# A minibinder at the helical face of a hemerythrin-like protein

The target is a hemerythrin-like domain-containing protein from Pseudomonadota, possibly a single domain of it. Its binding site is largely helical and rich in acidic side chains, with patches of alanine, valine and leucine between them.

Target sequence: MKKPNDAIELLIGDHKKVKAMFKEFEGLTDRSKIGKKKIADQICDALTLHTIIEEEIFYPAVREAIKDDDLMDEALVEHASAKELIAEIAGMEPGEELYDAKVTVLSEQIDHHVSEEEGTMFPKVRKTNLDLVQLGEVMQARKDESS

Starting minibinder, 68 residues in three helices: MKTKAEKSAEEAIELARKYPFSQDPVEYGEFLLGLAEEFRSRPGIQKKLLFQAKLFRKILKEAAKARQ

Computed backbone of the complex, before any changes:
């Protein structure tokens, strides 16, 4: 069992788990409504906690360390839109006309956001003096409070 | 204290939250397009809002395919 070594590894681990859940949802048939609801709710719950950890802990530290307000503001705007889709999906039942389409679009939005974080933000963070091990410990503690 | 840039990001987020959620993706997509025009001075934010508007219109495209 691999424990994340720092804040970035923790977030990348979350990204991988969510991507796997989207793939699991994608593999379900129209007849699997209970399974679809279960997986979609797991996705929404995981993304909600992930964005809380980022907005409360990771992003404020990163904004101070990299001093790139545009990058951080762009990430927050993407979070706002994702939260809208998450709230919609969480309030819906499988079989509603737009349910599967909204999950698919959420997957695409998350892929785009993750690509920007892992491809641009995280490399910049690693070039700073930010103590990513300590930050990861604070983030993990916050995740544990919500479990 | 908030910076000027943080206030601008909060304004975009706050405006998006002020719009009542609608089951109509067309209406929300059009709202996002209008919001993007207010951020010409912040082209990165503008691009994100335009991308998100496109994604919401894709919901309609997926729904239209399901009806056929």
């Amino acid at each position: 069992m691999k424990k994340p070594n720092d804040a970035i590894e923790l977030l990348i681990g979350d990204h991988k788990k969510v991507k796997a859940m989207f793939k699991e949802f994608e593999g379900l048939t129209d007849r699997s409504k209970i399974g679809k609801k279960k997986i979609a709710d797991q996705i929404c719950d995981a993304l909600t906690l992930h964005t809380i950890i980022e907005e409360e802990i990771f992003y404020p530290a990163v904004r101070e360390a990299i001093k790139d307000d545009d990058l951080m503001d762009e990430a927050l705007v993407e979070h706002a839109s994702a939260k809208e889709l998450i709230a919609e999906i969480a309030g819906m039942e499988p079989g509603e006309e737009l349910y599967d389409a909204k999950v698919t679009v959420l997957s695409e939005q998350i892929d785009h956001h993750v690509s920007e974080e892992e491809g641009t933000m995280f490399p910049k963070v690693r070039k700073t003096n930010l103590d990513l091990v300590q930050l990861g410990e604070v983030m993990q503690a916050r995740k544990d409070e919500s479990s | 204290m908030k910076t000027k840039a943080e206030k601008s990001a909060e304004e975009a987020i706050e405006l998006a939250r002020k719009y009542p959620f609608s089951q109509d993706p067309v209406e929300y997509g059009e709202f996002l397009l209008g919001l993007a025009e207010e951020f010409r001075s912040r082209p990165g934010i503008q691009k994100k809002l335009l991308f998100q508007a496109k994604l919401f219109r894709k919901i309609l495209k997926e729904a239209a395919k399901a009806r056929q």

All structures and outcomes here come from computational prediction of the interface, not from measurement. Each mutant is made from, and compared with, the best design so far, called the working design.

## 1. Positions 21 and 67

Changing phenylalanine 21 to leucine and arginine 67 to histidine leaves predicted binding about the same. The binder's loop residue 21 largely withdraws from target Glu88, and His67 lacks arginine's salt bridge to target Glu97. Neither contact appears essential, and the working design stands.

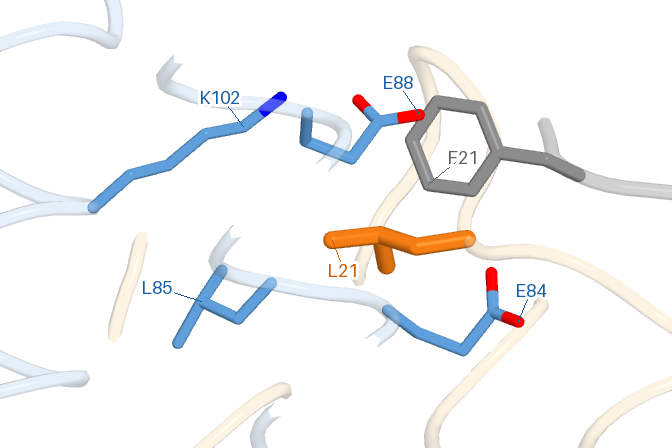
Phenylalanine 21 to leucine near target Glu84 and Glu88, with the old side chain gray, the new one orange and target residues blue. Dashes in these pictures mark polar contacts in a single prediction; only those that persist from model to model count as bonds in the text.

## 2. Position 42

Applied to the working design, arginine 42 to isoleucine is predicted to disfavor binding. From a binder loop, Arg42 forms salt bridges with target Asp70 and Asp73. Short, uncharged isoleucine makes no lasting contact, and gains elsewhere apparently fail to compensate.

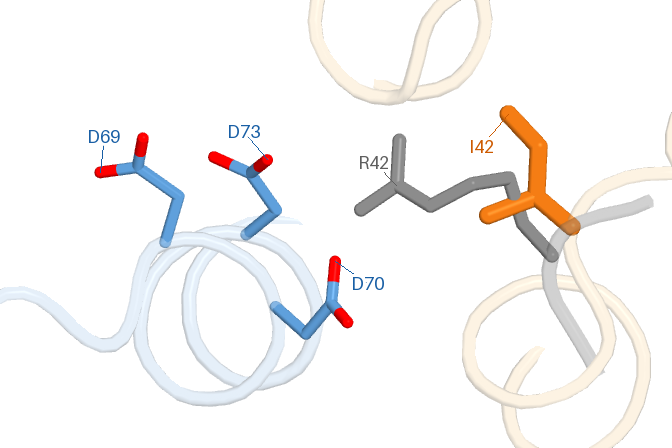
Arginine 42 to isoleucine, with target Asp69, Asp70 and Asp73.

## 3. Positions 55 and 63

The expectation is that leucine 55 to isoleucine, with alanine 63 to asparagine, weakens binding. In the binder's third helix, residue 55 trades target Gln109 for Val105, while Asn63 meets target Leu98. Isoleucine and asparagine suit helices less well than the residues they replace, which may explain the loss.

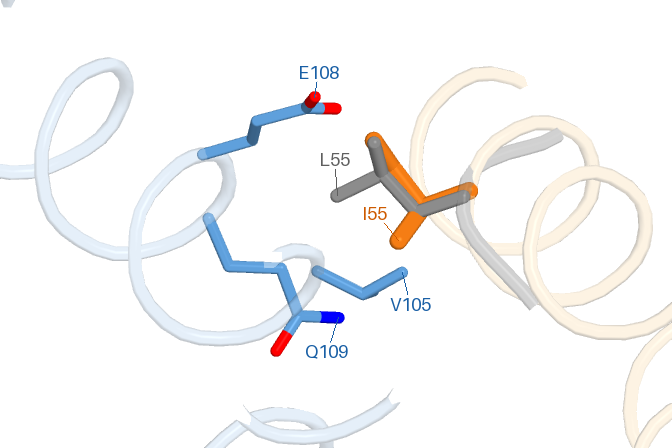
Leucine 55 to isoleucine, with target Val105, Glu108 and Gln109.

## 4. Positions 13 and 49

In predicted binding, isoleucine 13 to phenylalanine with leucine 49 to glutamine makes a far inferior binder. The original side chains cover target Leu76, Val77 and Ala80. Added bulk or polarity may disrupt this hydrophobic patch, but the mutant cannot be placed reliably, so its contacts are unknown.

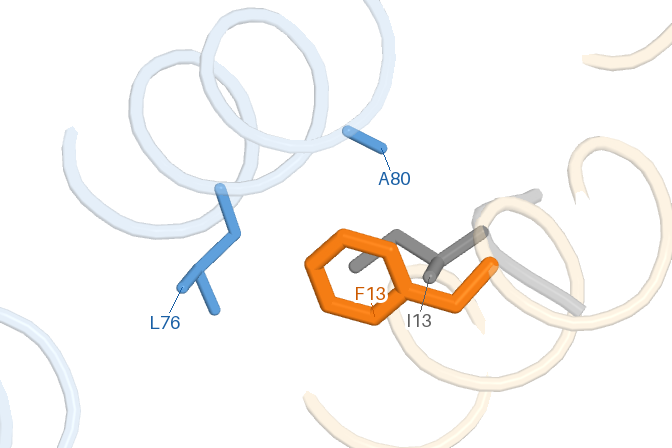
Isoleucine 13 to phenylalanine, with target Leu76 and Ala80.

## 5. Positions 48 and 55

Changing lysine 48 to proline and leucine 55 to arginine gives much looser predicted binding, and no trustworthy arrangement of the complex. Proline cannot keep lysine's salt bridge to target Glu78 and may distort the binder's third helix. The arginine's share cannot be separated.

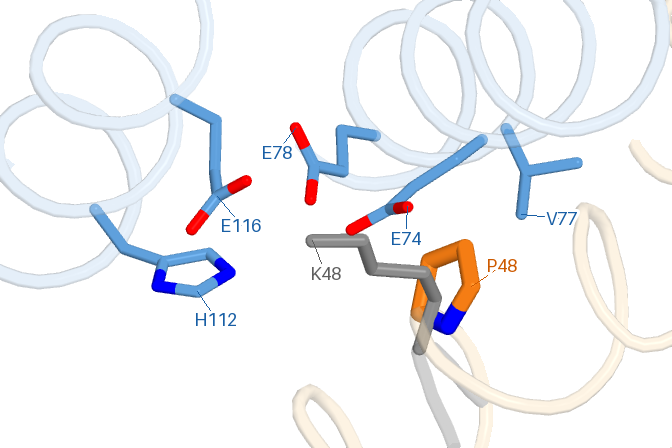
Lysine 48 to proline, with target Glu74, Glu78 and Glu116.

## 6. Position 16

Applied to the working design, alanine 16 to isoleucine is predicted to favor binding strongly. Alanine in the binder's first helix makes no stable contact, whereas isoleucine reaches target Ala80, plausibly extending the buried hydrophobic patch. This mutant becomes the working design.

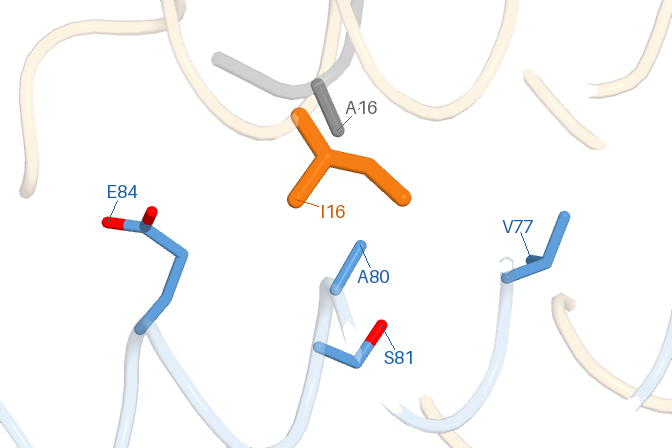
Alanine 16 to isoleucine, with target Val77, Ala80, Ser81 and Glu84.

## 7. Positions 16 and 62

Isoleucine 16 to asparagine, with glutamate 62 to asparagine, is expected to weaken binding greatly. The binder's Asn16 only grazes target Ala80, its Ile13 loses target Val77, and its Asn62 keeps target Ala101 but not Thr104. Lost hydrophobic packing is a likely cause, though either change may contribute.

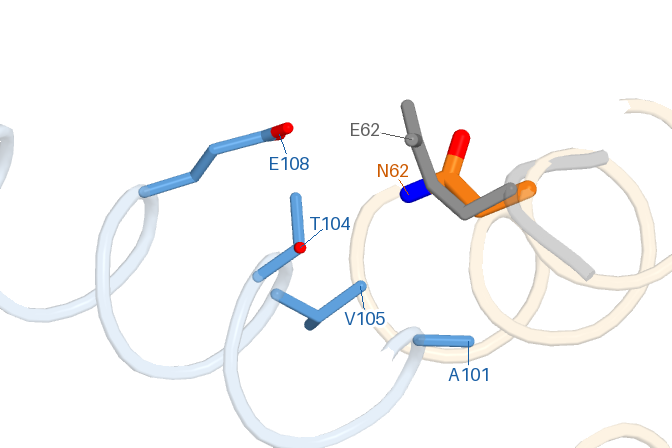
Glutamate 62 to asparagine, with target Ala101, Thr104 and Glu108.

## 8. Position 42

In modelled binding, arginine 42 to tyrosine makes the binder inferior to the working design. Both salt bridges to target Asp70 and Asp73 vanish without replacement. Tyrosine and isoleucine fare alike, suggesting that this position needs positive charge as well as reach.

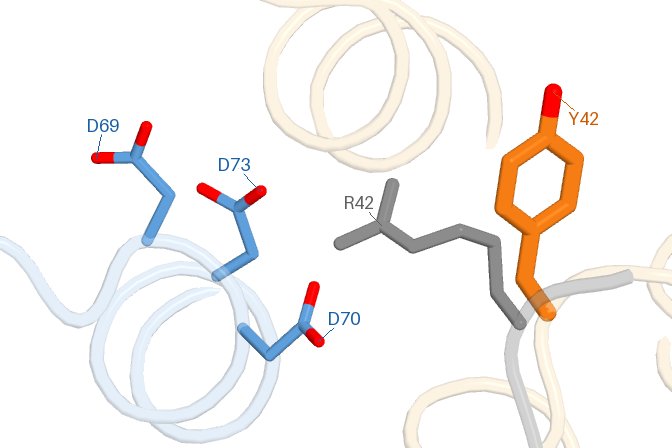
Arginine 42 to tyrosine, with target Asp69, Asp70 and Asp73.

## 9. Position 16

Changing isoleucine 16 to phenylalanine gives looser predicted binding. The ring touches target Ser81 and Glu84 as well as Ala80, but the binder loses contacts elsewhere with target Val77, Lys102 and Glu97. An oversized side chain may prop the surfaces apart.

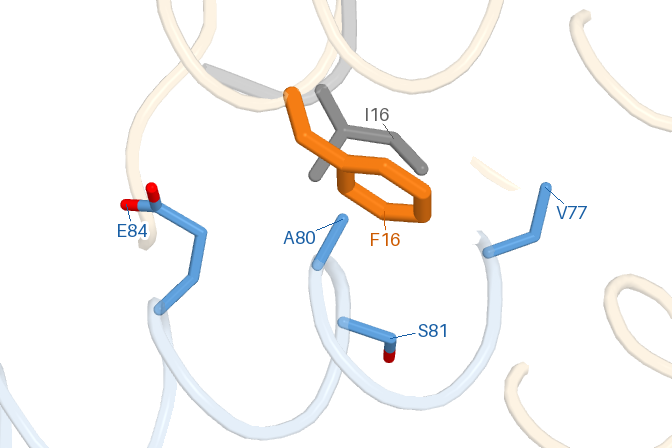
Isoleucine 16 to phenylalanine, with target Ala80, Ser81 and Glu84.

## 10. Positions 55 and 58

Applied together, leucine 55 to asparagine and lysine 58 to isoleucine are computed to be roughly neutral for binding. The salt bridge to target Glu108 disappears, while the binder's Asn55 exchanges packing for a hydrogen bond to the backbone of target Val105. Gains and losses may cancel, and neither change is kept.

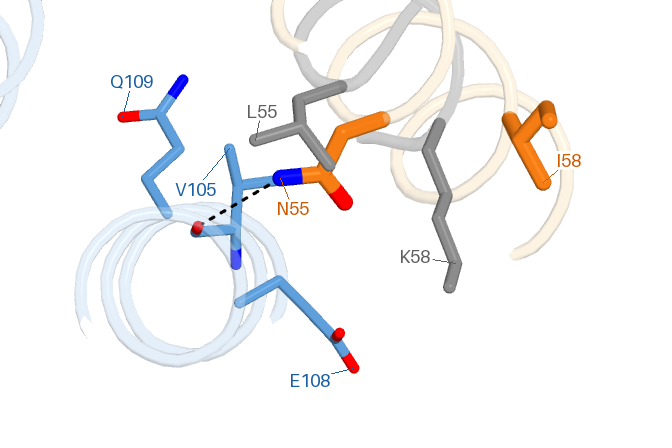
Leucine 55 to asparagine and lysine 58 to isoleucine, with target Val105, Glu108 and Gln109.

## 11. Positions 2 and 59

The expectation is that lysine 2 to asparagine, with isoleucine 59 to tryptophan, leaves binding essentially unchanged. Binder residue 2 stays out of the interface. Trp59 retains target Val105 but loses Leu98 and Lys102, so the contacts do not explain the tolerance. The working design stands.

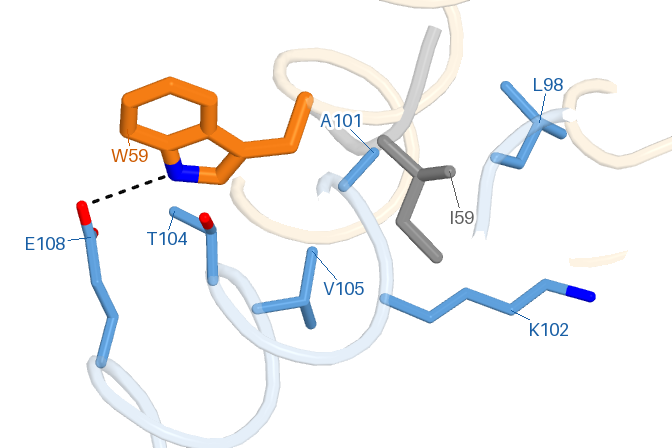
Isoleucine 59 to tryptophan, with target Leu98, Lys102 and Val105.

## 12. Positions 17 and 52

In predicted binding, arginine 17 to histidine with glutamine 52 to methionine is on par with the working design. The binder's His17 gains packing and a hydrogen bond at target Glu84, while Met52 rests on target Ser81 without glutamine's hydrogen bond. The exchange appears even and is not carried forward.

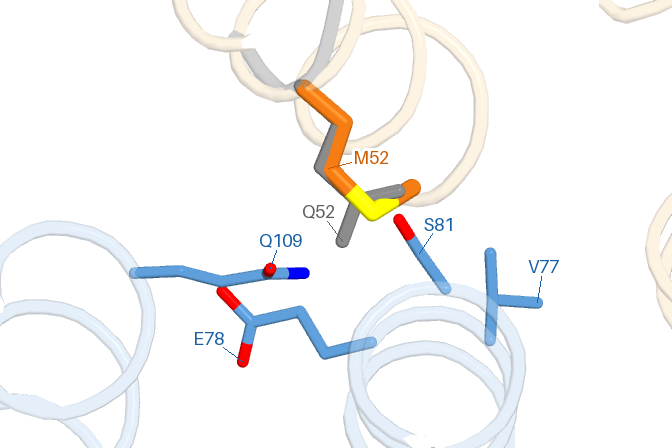
Glutamine 52 to methionine, with target Val77, Ser81 and Gln109.

## 13. Positions 52 and 62

Changing glutamine 52 to serine and glutamate 62 to leucine gives tighter predicted binding. The binder's Ser52 hydrogen-bonds to target Gln109 in place of Ser81. Its Leu62 preserves packing against target Ala101 and Thr104 while removing a negative charge near target Glu108. Either the new bond or relieved repulsion could be responsible, and both changes enter the working design.

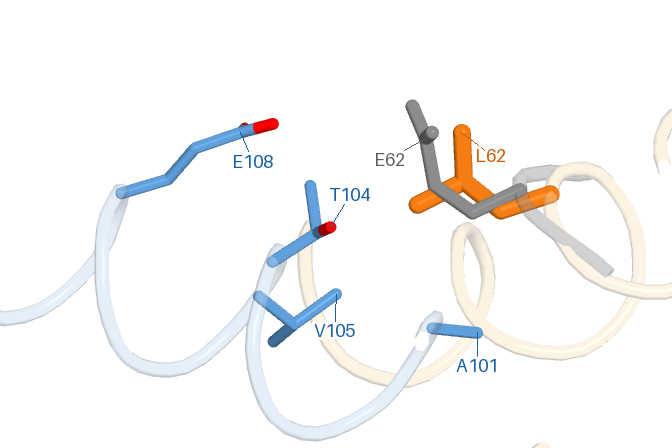
Glutamate 62 to leucine, with target Ala101, Thr104 and Glu108.

## 14. Positions 45 and 51

Applied to the working design, isoleucine 45 to valine and phenylalanine 51 to serine are predicted to disfavor binding. Binder residue 45 shifts from target Glu74 and Val77 to Asp73, and residue 51 loses target His112. Both side chains shrink, probably burying less surface.

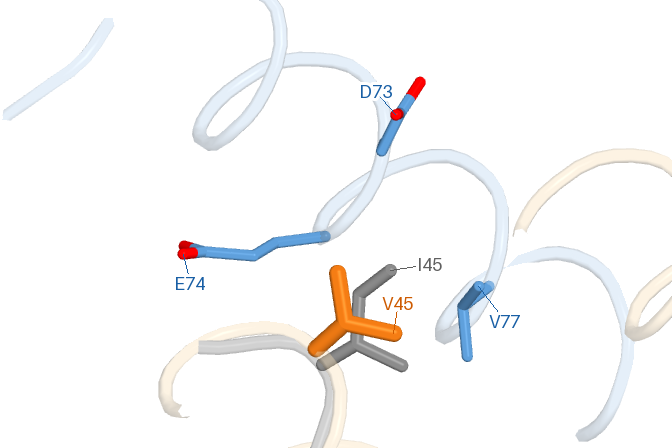
Isoleucine 45 to valine, with target Asp73, Glu74 and Val77.

## 15. Position 5

Alanine 5 to serine is expected to leave binding much as it is. Neither side chain holds a consistent contact with the target, and the change is not kept.

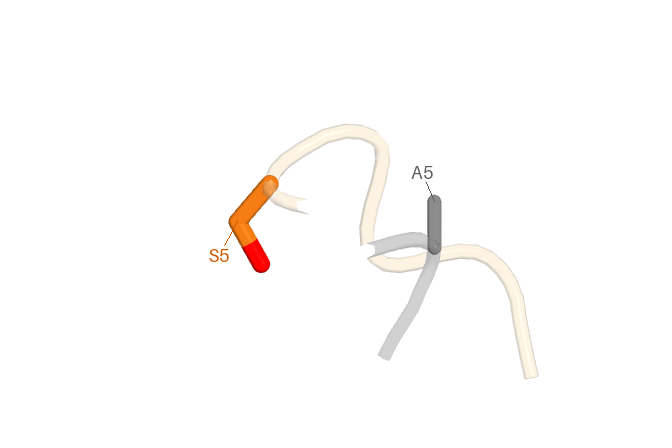
Alanine 5 to serine, with the old binder laid onto the new pose and no target residue close enough to draw.

## 16. Positions 13 and 60

In computed binding, isoleucine 13 to arginine with leucine 60 to tyrosine makes an inferior binder. Its Arg13 still lies against target Leu76, Val77 and Ala80, and its Tyr60 against target Leu98. With the partners unchanged, the cost may come from placing charged or polar groups on hydrophobic surface.

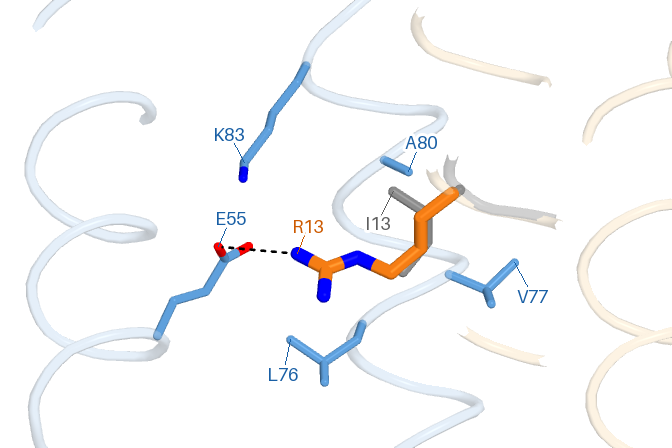
Isoleucine 13 to arginine, with target Leu76, Val77 and Ala80.

## 17. Positions 6 and 56

Changing glutamate 6 to glutamine and phenylalanine 56 to glutamine gives tighter predicted binding. The new side chains merely brush target Asp73 and Leu85, respectively, and some packing is lost. However, the binder's loop gains hydrogen bonds, from Ser22 to target Glu84 and Glu88 and from the Gln23 backbone to Glu88. The benefit may be indirect, through a resettled loop or reduced negative charge. Both changes are kept.

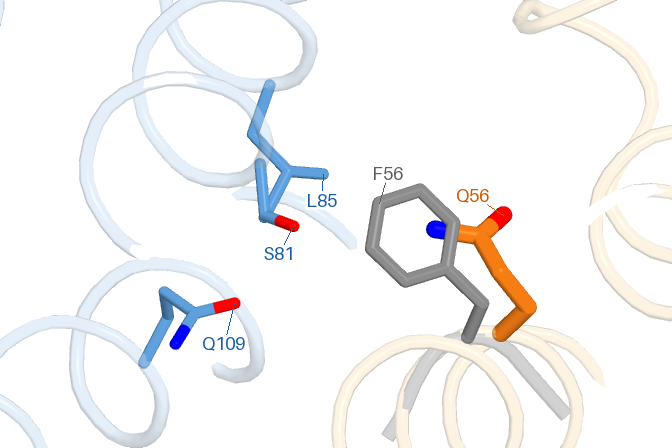
Phenylalanine 56 to glutamine, with target Ser81, Leu85 and Gln109.

## What the target asks of a binder

The best design is mutant 17, which carries Gln6, Ile16, Ser52, Gln56 and Leu62. It is predicted to bind far better than the start, and its interface is modelled with confidence.

Final sequence: MKTKAQKSAEEAIELIRKYPFSQDPVEYGEFLLGLAEEFRSRPGIQKKLLFSAKLQRKILKLAAKARQ

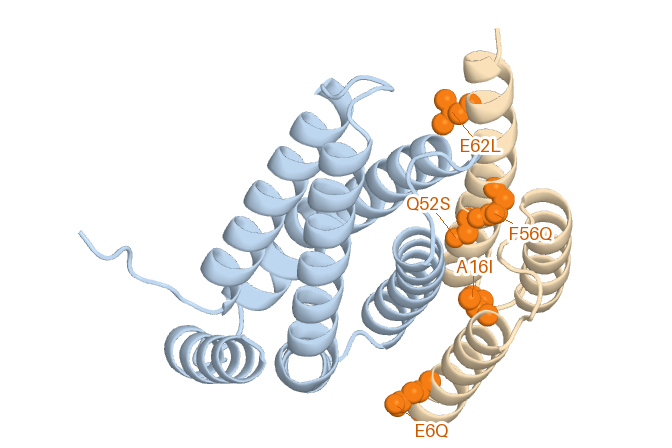
The final complex, with the target pale blue, the binder pale orange and side chains that differ from the start as orange spheres.

The predictions favor aliphatic cover for target Leu76, Val77 and Ala80, supplied by binder Ile13, Ile16, Ile45 and Leu49. Position 16 gives the clearest lesson in size, since isoleucine outperforms both alanine and phenylalanine. Along the binder's third helix, Phe51, Leu55, Ile59 and Leu62 extend the packing, with some latitude at 55 and 59.

They also favor positive charge facing the target's acids, most clearly binder Arg42 at target Asp70 and Asp73. Binder Lys48 pairs with target Glu78 and Glu116, while the salt bridges from positions 58 and 67 seem more dispensable. Hydrogen bonds from binder Ser22, Gln23 and Ser52 complete the interface, though the new residues at 6, 52, 56 and 62 are supported only in pairs.

The predictions argue against an uncharged residue at 42 or an aromatic ring at 16. Less directly, they discourage polar groups on the hydrophobic patch, smaller side chains at 45 and 51, proline in the third helix and an acid beside target Glu108.